User: The target is a PorT family protein from Bacteroidota, and the binder is a 63-residue minibinder.

Target sequence: MRYSLLSILLALLTTLTVFGQDSLKTTPFSSIRIATGGHSAPLVHGLNGWTPGYGVRAHGTTPFHWGDLEAAASWLPWSANEAELPDFYAVQISGAWSVSSSPLNAVRLTSGIALSNYFMVFDSEQVSGERKESEFVFSTFLRLRRQIFGSVQGFIQADAARVFTNPPFSMIQLTAGLSIKMESPAWIGQILK

Starting binder: YDYYSSSSSSGSNGPFDKFMDPYDEFANAIAGTSDEDYEKMDDSLIKGPLSKILREAYKEARQ

Predicted starting complex, target first:
């Protein structure tokens, strides 16, 4: 059963990369898309002592030689479920590579991989004498976008993320919001080329 | 309480856990780690507050 699901997911990802031919035709660094939205982690595996709150995430994308390059930052507070545990908030800084396709005329589908750091800041030192922890994250994600009006698009994104604490934990992150595309200034293309 | 969620827990975690187990194995392989590495880890090397809490819960869950 689980191997069949993995095979289906791999076939779907392969199909999406074939349909991502639009990304192959775009001049590298020719435009910038900036997005922001509400962010949380509604499904968590391996972190039962805390409940995620509601946060924010922003990301920027630009065409690359193949696919798109992305950078992202998010903030998410976590509330402790037990009185003896400290609350914390996390800042996540990510770099990613993605490809896109338009399986339907009105909807654009993006998939990608991300590497990030999860910077956690606790509200007290009582557990360990330290208030900070930074851990590596490996993520994969899917994003749907649809034009709402003019140059503005709405999006929904789901990330499957594994945070490499000791031991690691995993989560499904969700983000929903708006994005806008801009043409890159010519000097950005000259510098980055 | 067990702050580190064991995926062996039944019921409320069924479909999500079954999806995440193979994903976790894949992500572990990308990071070059395994569950055995965490069983053998020296506790004095763990510095972060969350990792210390999770480590203690992990050890309790295995007893």
């Amino acid at each position: 059963m689980r191997y069949s699901l993995l095979s289906i997911l791999l076939a779907l990802l392969t199909t999406l990369t074939v349909f991502g031919q639009d990304s192959l035709k775009t001049t590298p660094f020719s435009s910038i898309r900036i997005a922001t939205g509400g962010h949380s982690a509604p499904l968590v595996h391996g972190l039962n002592g805390w409940t995620p709150g509601y946060g924010v995430r922003a990301h920027g994308t630009t065409p690359f030689h193949w696919g798109d390059l992305e950078a992202a930052a998010s903030w998410l507070p976590w509330s402790a479920n037990e009185a003896e545990l400290p609350d914390f908030y996390a800042v996540q800084i990510s770099g990613a590579w993605s490809v896109s396709s338009s399986p339907l005329n009105a909807v654009r589908l993006t998939s990608g991989i991300a590497l990030s750091n999860y910077f956690m800041v606790f509200d007290s030192e009582q557990v360990s004498g330290e208030r900070k922890e930074s851990e590596f994250v490996f993520s994969t994600f899917l994003r749907l976008r649809r034009q709402i009006f003019g140059s503005v698009q709405g999006f929904i994104q789901a990330d499957a993320a594994r945070v490499f604490t000791n031991p690691p934990f995993s989560m499904i992150q969700l983000t929903a919001g708006l994005s806008i595309k801009m043409e890159s200034p010519a000097w950005i293309g000259q510098i980055l080329k | 309480y067990d702050y580190y969620s064991s995926s062996s827990s039944s019921g409320s975690n069924g479909p999500f856990d079954k999806f995440m187990d193979p994903y976790d194995e894949f992500a572990n392989a990308i990071a070059g780690t395994s569950d055995e590495d965490y069983e053998k880890m020296d506790d004095s090397l763990i510095k972060g507050p969350l990792s210390k809490i999770l480590r203690e819960a992990y050890k309790e869950a295995r007893q």

What is the site like?

Expert: It spans target strands bearing H45, F138 and R162, and loops around N48, E130 and N166. The binder's first helix lies on the strands, while its N-terminal loop and third helix reach the loops. All structures and binding effects here are computed, not measured.

User: How does A27V+A31G+L54V+R55Y change binding?

Expert: It erodes predicted binding, so the start remains the incumbent. Binder A27, A31 and L54 originally rest against target R162, F164 and L47/P167, respectively. The candidate has no reliable pose, leaving the cause unclear.

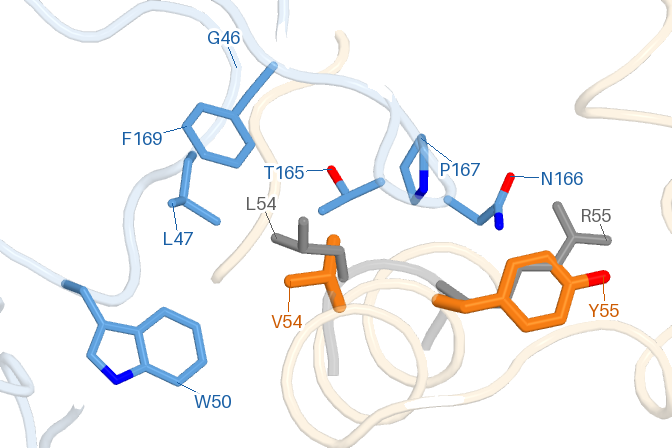
L54V and R55Y near target L47, N166 and P167, with old side chains gray, new ones orange and target residues blue. Here and below, any dashes link polar atoms that lie close in one sampled model; the text goes by what most predictions agree on, which may be fewer bonds.

User: Does Y1K+S5T+Y58M sacrifice binding strength?

Expert: No, predicted strength improves, making this the incumbent. Binder T5 keeps the hydrogen bond to target N48, and M58 still packs against target P167. Binder D2 and Y23 gain bonds to target N48 and T140, while binder S51 loses one to target E135. No single swap can be credited.

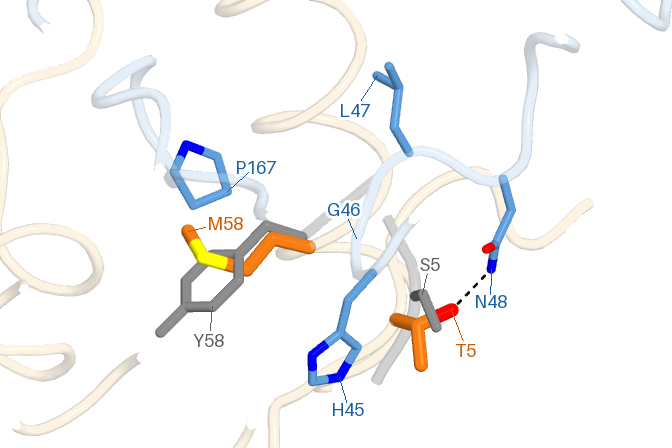
S5T and Y58M with target G46, N48 and P167.

User: What's the likely effect of I46V?

Expert: Likely a gain in binding, and the swap carries forward. In this binder loop, valine sits against target N166 just as isoleucine does, so the contacts don't explain the gain.

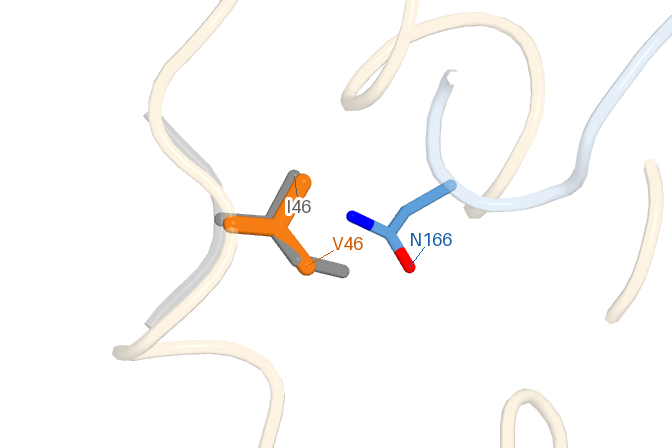
I46V beside target N166.

User: Does D2N+P22A+M41K+R55H hurt binding?

Expert: No, it is predicted to help and becomes the incumbent. Binder K41 hydrogen-bonds to target N166, where methionine only packs, and binder N2 makes a backbone bond to target N48. Binder Y4, T5 and D21 gain bonds to target P168, G46 and H45, though Y23 loses its bonds to target T140. The added polar pairing may explain the group's benefit.

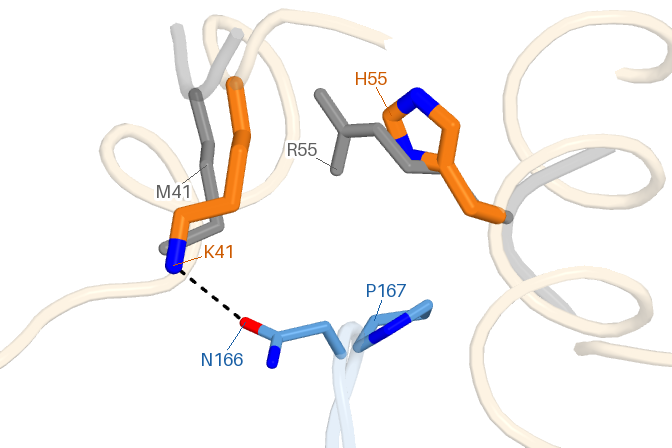
R55H and M41K near target N166 and P167.

User: Could S7L+M20T+D24E+S51N give a tighter hold?

Expert: No, the modelled hold is far looser. Binder E24 and N51 keep their predecessors' polar partners, but T20 lacks methionine's packing against target S170 and I172. Binder N2 and Y3 also lose backbone bonds to target N48. Either loss could contribute.

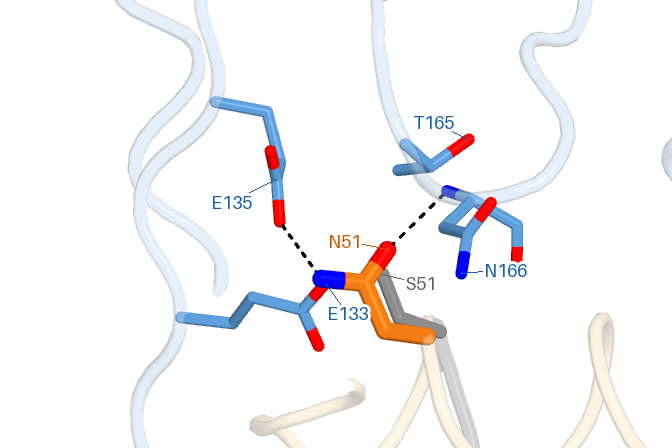
S51N among target E133, E135, T165 and N166.

User: Is K47M predicted to strengthen or weaken binding?

Expert: Weaken it. The binder's loop lysine only grazes target E133 and E135. Methionine settles against target N166 instead, and binder K41 and V46 lose their contacts there. It may displace useful neighbours, or remove a helpful charge near the glutamates.

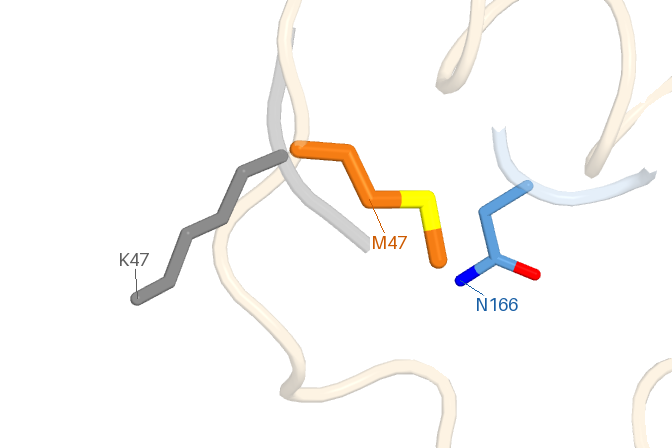
K47M beside target N166.

User: Briefly, what does S10H+N28D+Y38F+P49Y do to binding?

Expert: Predicted binding drops sharply, with no trustworthy pose. In the incumbent, binder N28 bonds to target R162, Y38 covers target N166 to P168, and P49 nestles against target F122, E130 and E133. Tyrosine might crowd proline's spot, but that is conjecture.

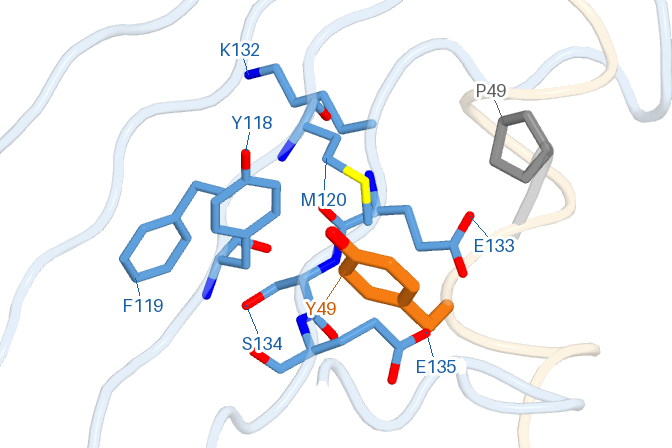
P49Y, laid onto the earlier design's pose, near target M120, K132 and E133.

User: Is binding strength sacrificed with S6P+D17N+E25K?

Expert: No, predicted strength is about the same, and the incumbent stays. Binder positions 6 and 25 make no lasting target contact either way, and 17 only brushes target H45, which plausibly explains the tolerance.

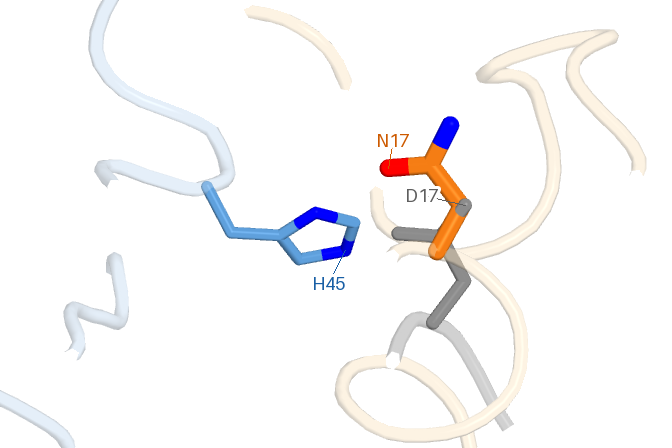
D17N near target H45.

User: What effect is M20E likely to have?

Expert: Likely a large loss in binding. Methionine in the binder's first helix packs against target H45, S170 and I172. Glutamate bonds to H45 but gives up the other two, and binder D21 and D24 lose their own H45 bonds. As with threonine, the missing reach to I172 suggests a need for a long nonpolar side chain.

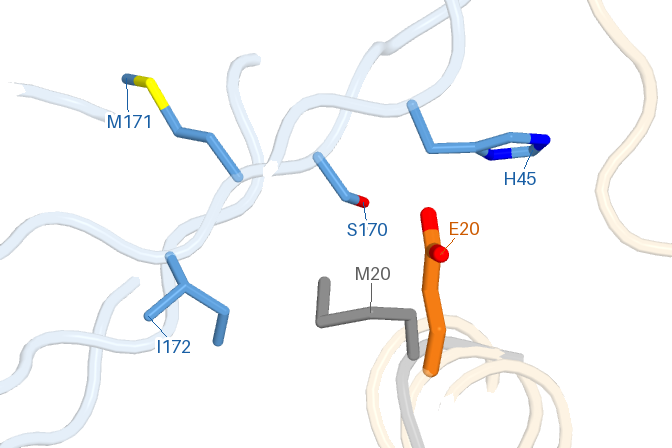
M20E with target H45, S170 and I172.

User: Does Y4I+S10N+P15L+A27T hurt the binder?

Expert: Yes, it hurts predicted binding badly. Binder Y4 packs against target G46 and P167 and bonds to the P168 backbone, whereas isoleucine barely reaches that area. Binder T27 adds a bond to target R162, but binder D35 loses its salt bridge there. Blame can't be pinned on one swap.

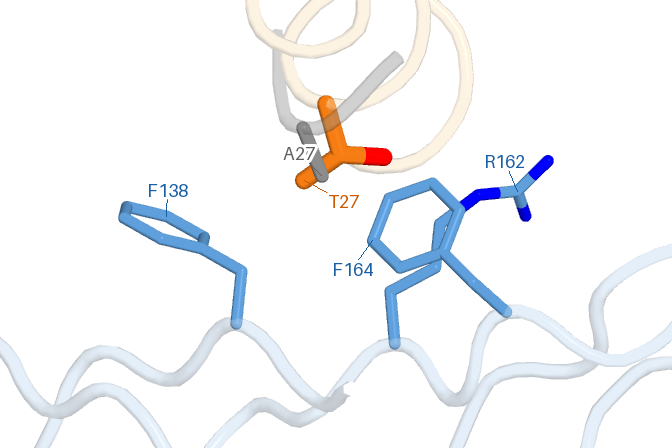
A27T among target F138, R162 and F164.

User: Could Y3S+F19H+A27L tighten the hold?

Expert: No, a much looser hold is expected, and the pose is unresolved. The swaps remove binder aromatics from target E82/L85 and A160, and add bulk beside target R162. Every candidate enlarging A27 has lost ground, though always with other swaps present.

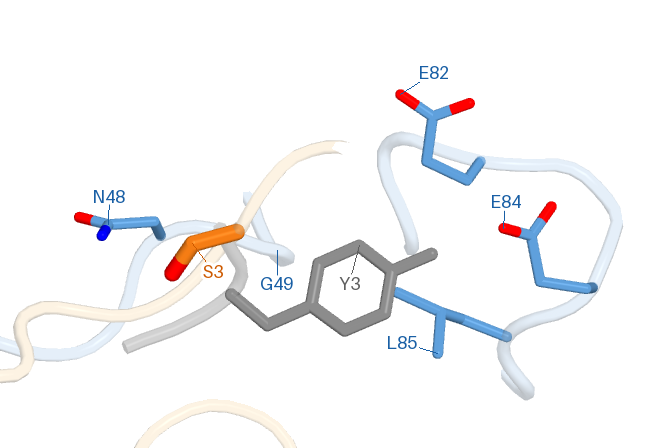
Y3S, laid onto the earlier design's pose, near target N48, E82, E84 and L85.

User: Should K18I+E25V+D35S+L54V strengthen or weaken binding?

Expert: It is predicted to weaken it greatly. Binder S35 forfeits aspartate's salt bridge to target R162, and the shorter V54 keeps target P167 but loses L47. Positions 18 and 25 stay off the interface, so the lost charge pair and packing are likelier causes.

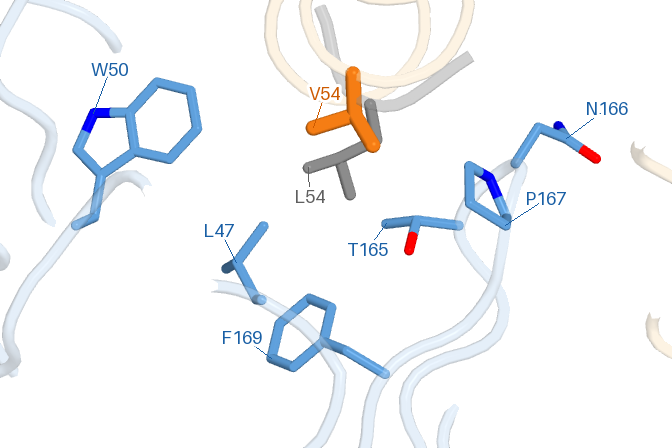
L54V near target L47, W50 and P167.

User: How does K1V+Y23Q+D35R+L54F alter binding?

Expert: It severely erodes predicted binding. The swaps take binder Y23's ring off target F138, A160 and A161, put a positive charge near target R162, and enlarge binder L54. Lost packing, repulsion or crowding could each matter, but there is no dependable pose to check.

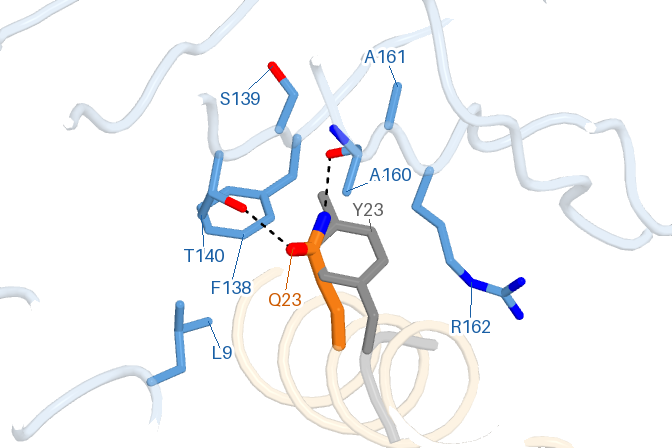
Y23Q near target F138, A160 and A161.

User: Does Y3V cost any strength?

Expert: Yes, predicted strength falls. Valine keeps the backbone bond to target N48 and touches G49, but loses tyrosine's packing on target E82 and L85 and its bond to E84. Binder N2 and Y4 lose bonds too, suggesting that the tyrosine steadies the N-terminal loop.

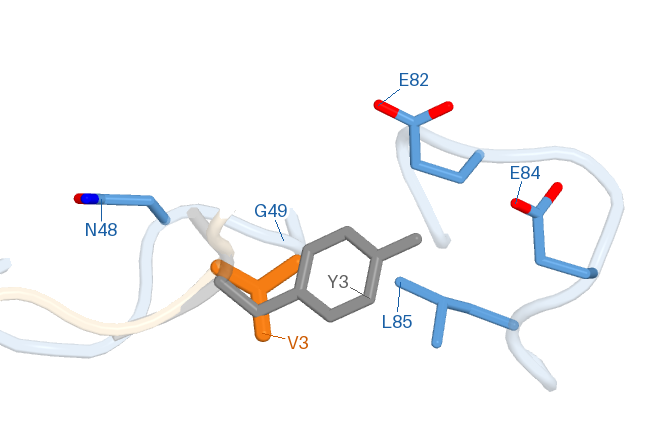
Y3V with target N48, G49, E82, E84 and L85.

User: What's the likely result of S7L+D17T+G48H+K52T?

Expert: Likely a steep loss in binding. Binder H48 leans on target E133 instead of making glycine's backbone bond to E130, and position 52 shifts from target S128 to V127. Binder L7 gains packing, but N2, Y4 and K41 lose hydrogen bonds. The loop may need glycine's flexibility, though that swap isn't isolated.

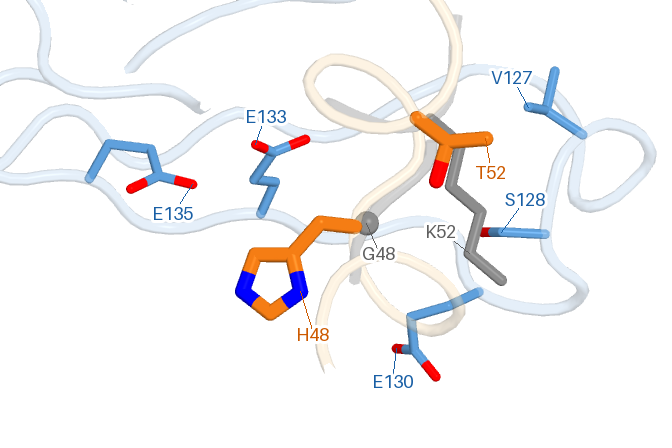
G48H and K52T near target V127, S128, E130 and E133.

User: Does Y23R hurt binding?

Expert: Yes, heavily, in the prediction. Arginine still bonds to the target backbone at A160, and adds A161, but loses tyrosine's bond and packing at F138. Binder M20 also slips off target H45 and S170. An uncharged ring probably suits this largely nonpolar patch better.

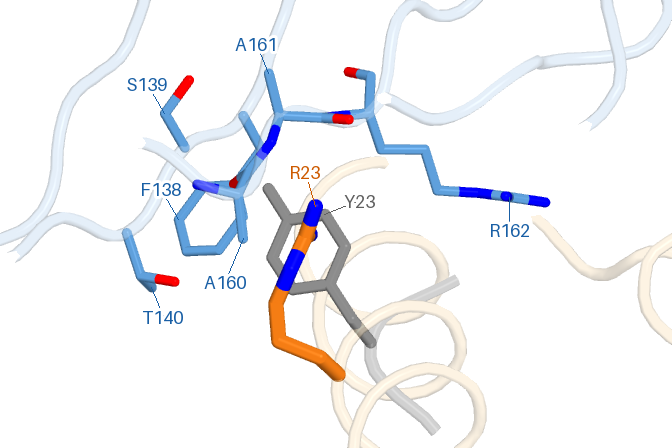
Y23R with target F138, A160, A161 and R162.

User: Might F16M+Y38F+K47V grip the target more tightly?

Expert: No, the predicted grip is looser. Binder M16 still meets target L43, F38 still covers target N166 to P168, and V47 remains peripheral. Binder T5 and D21 lose bonds to target G46 and H45, which the swapped residues' own contacts don't explain.

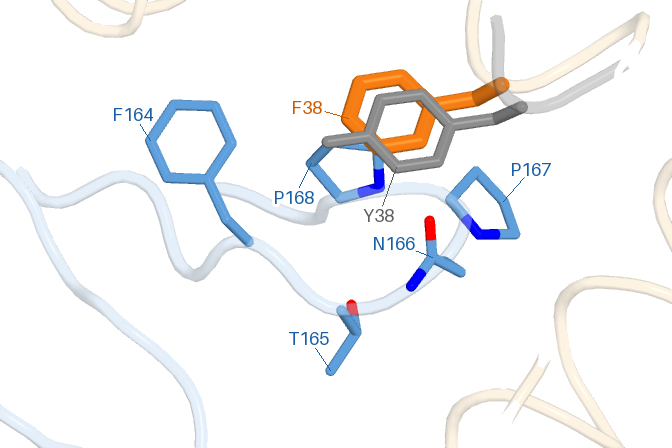
Y38F beside target N166, P167 and P168.

User: Which design is best overall?

Expert: The incumbent, carrying Y1K+D2N+S5T+P22A+M41K+I46V+R55H+Y58M. Its predicted binding is far better than the start's, and its interface is modelled with confidence.

Final binder: KNYYTSSSSSGSNGPFDKFMDAYDEFANAIAGTSDEDYEKKDDSLVKGPLSKILHEAMKEARQ

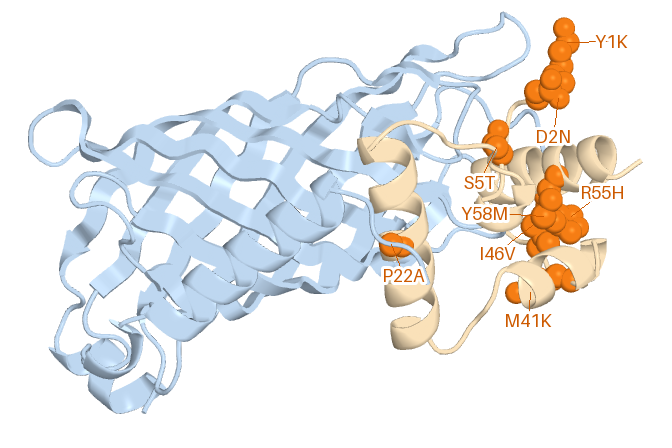
The final complex, target pale blue and binder pale orange, with side chains that differ from the start as orange spheres.

User: What does this target want from a binder?

Expert: On the first helix, the predictions favor long, nonpolar M20 against target H45 and I172, and aromatic Y23 against target F138 and A160. At the N-terminus, they favor Y3 reaching target E82, E84 and L85. Single swaps support these, along with binder V46 beside target N166 and K47 near the target glutamates.

Less directly, they favor acidic binder D24 and D35 around target R162, small A27, flexible G48, and hydrogen bonds from binder Y4, T5 and K41. Binder L50 and I53 supply hydrophobic packing around target W50, L54 does so at target L47, and binder S51 bonds to target E133 and E135, though none of these is tested alone.

The predictions argue against charges at binder positions 20 and 23, shrinking the N-terminal tyrosines, and adding a contact at the expense of its neighbours' bonds.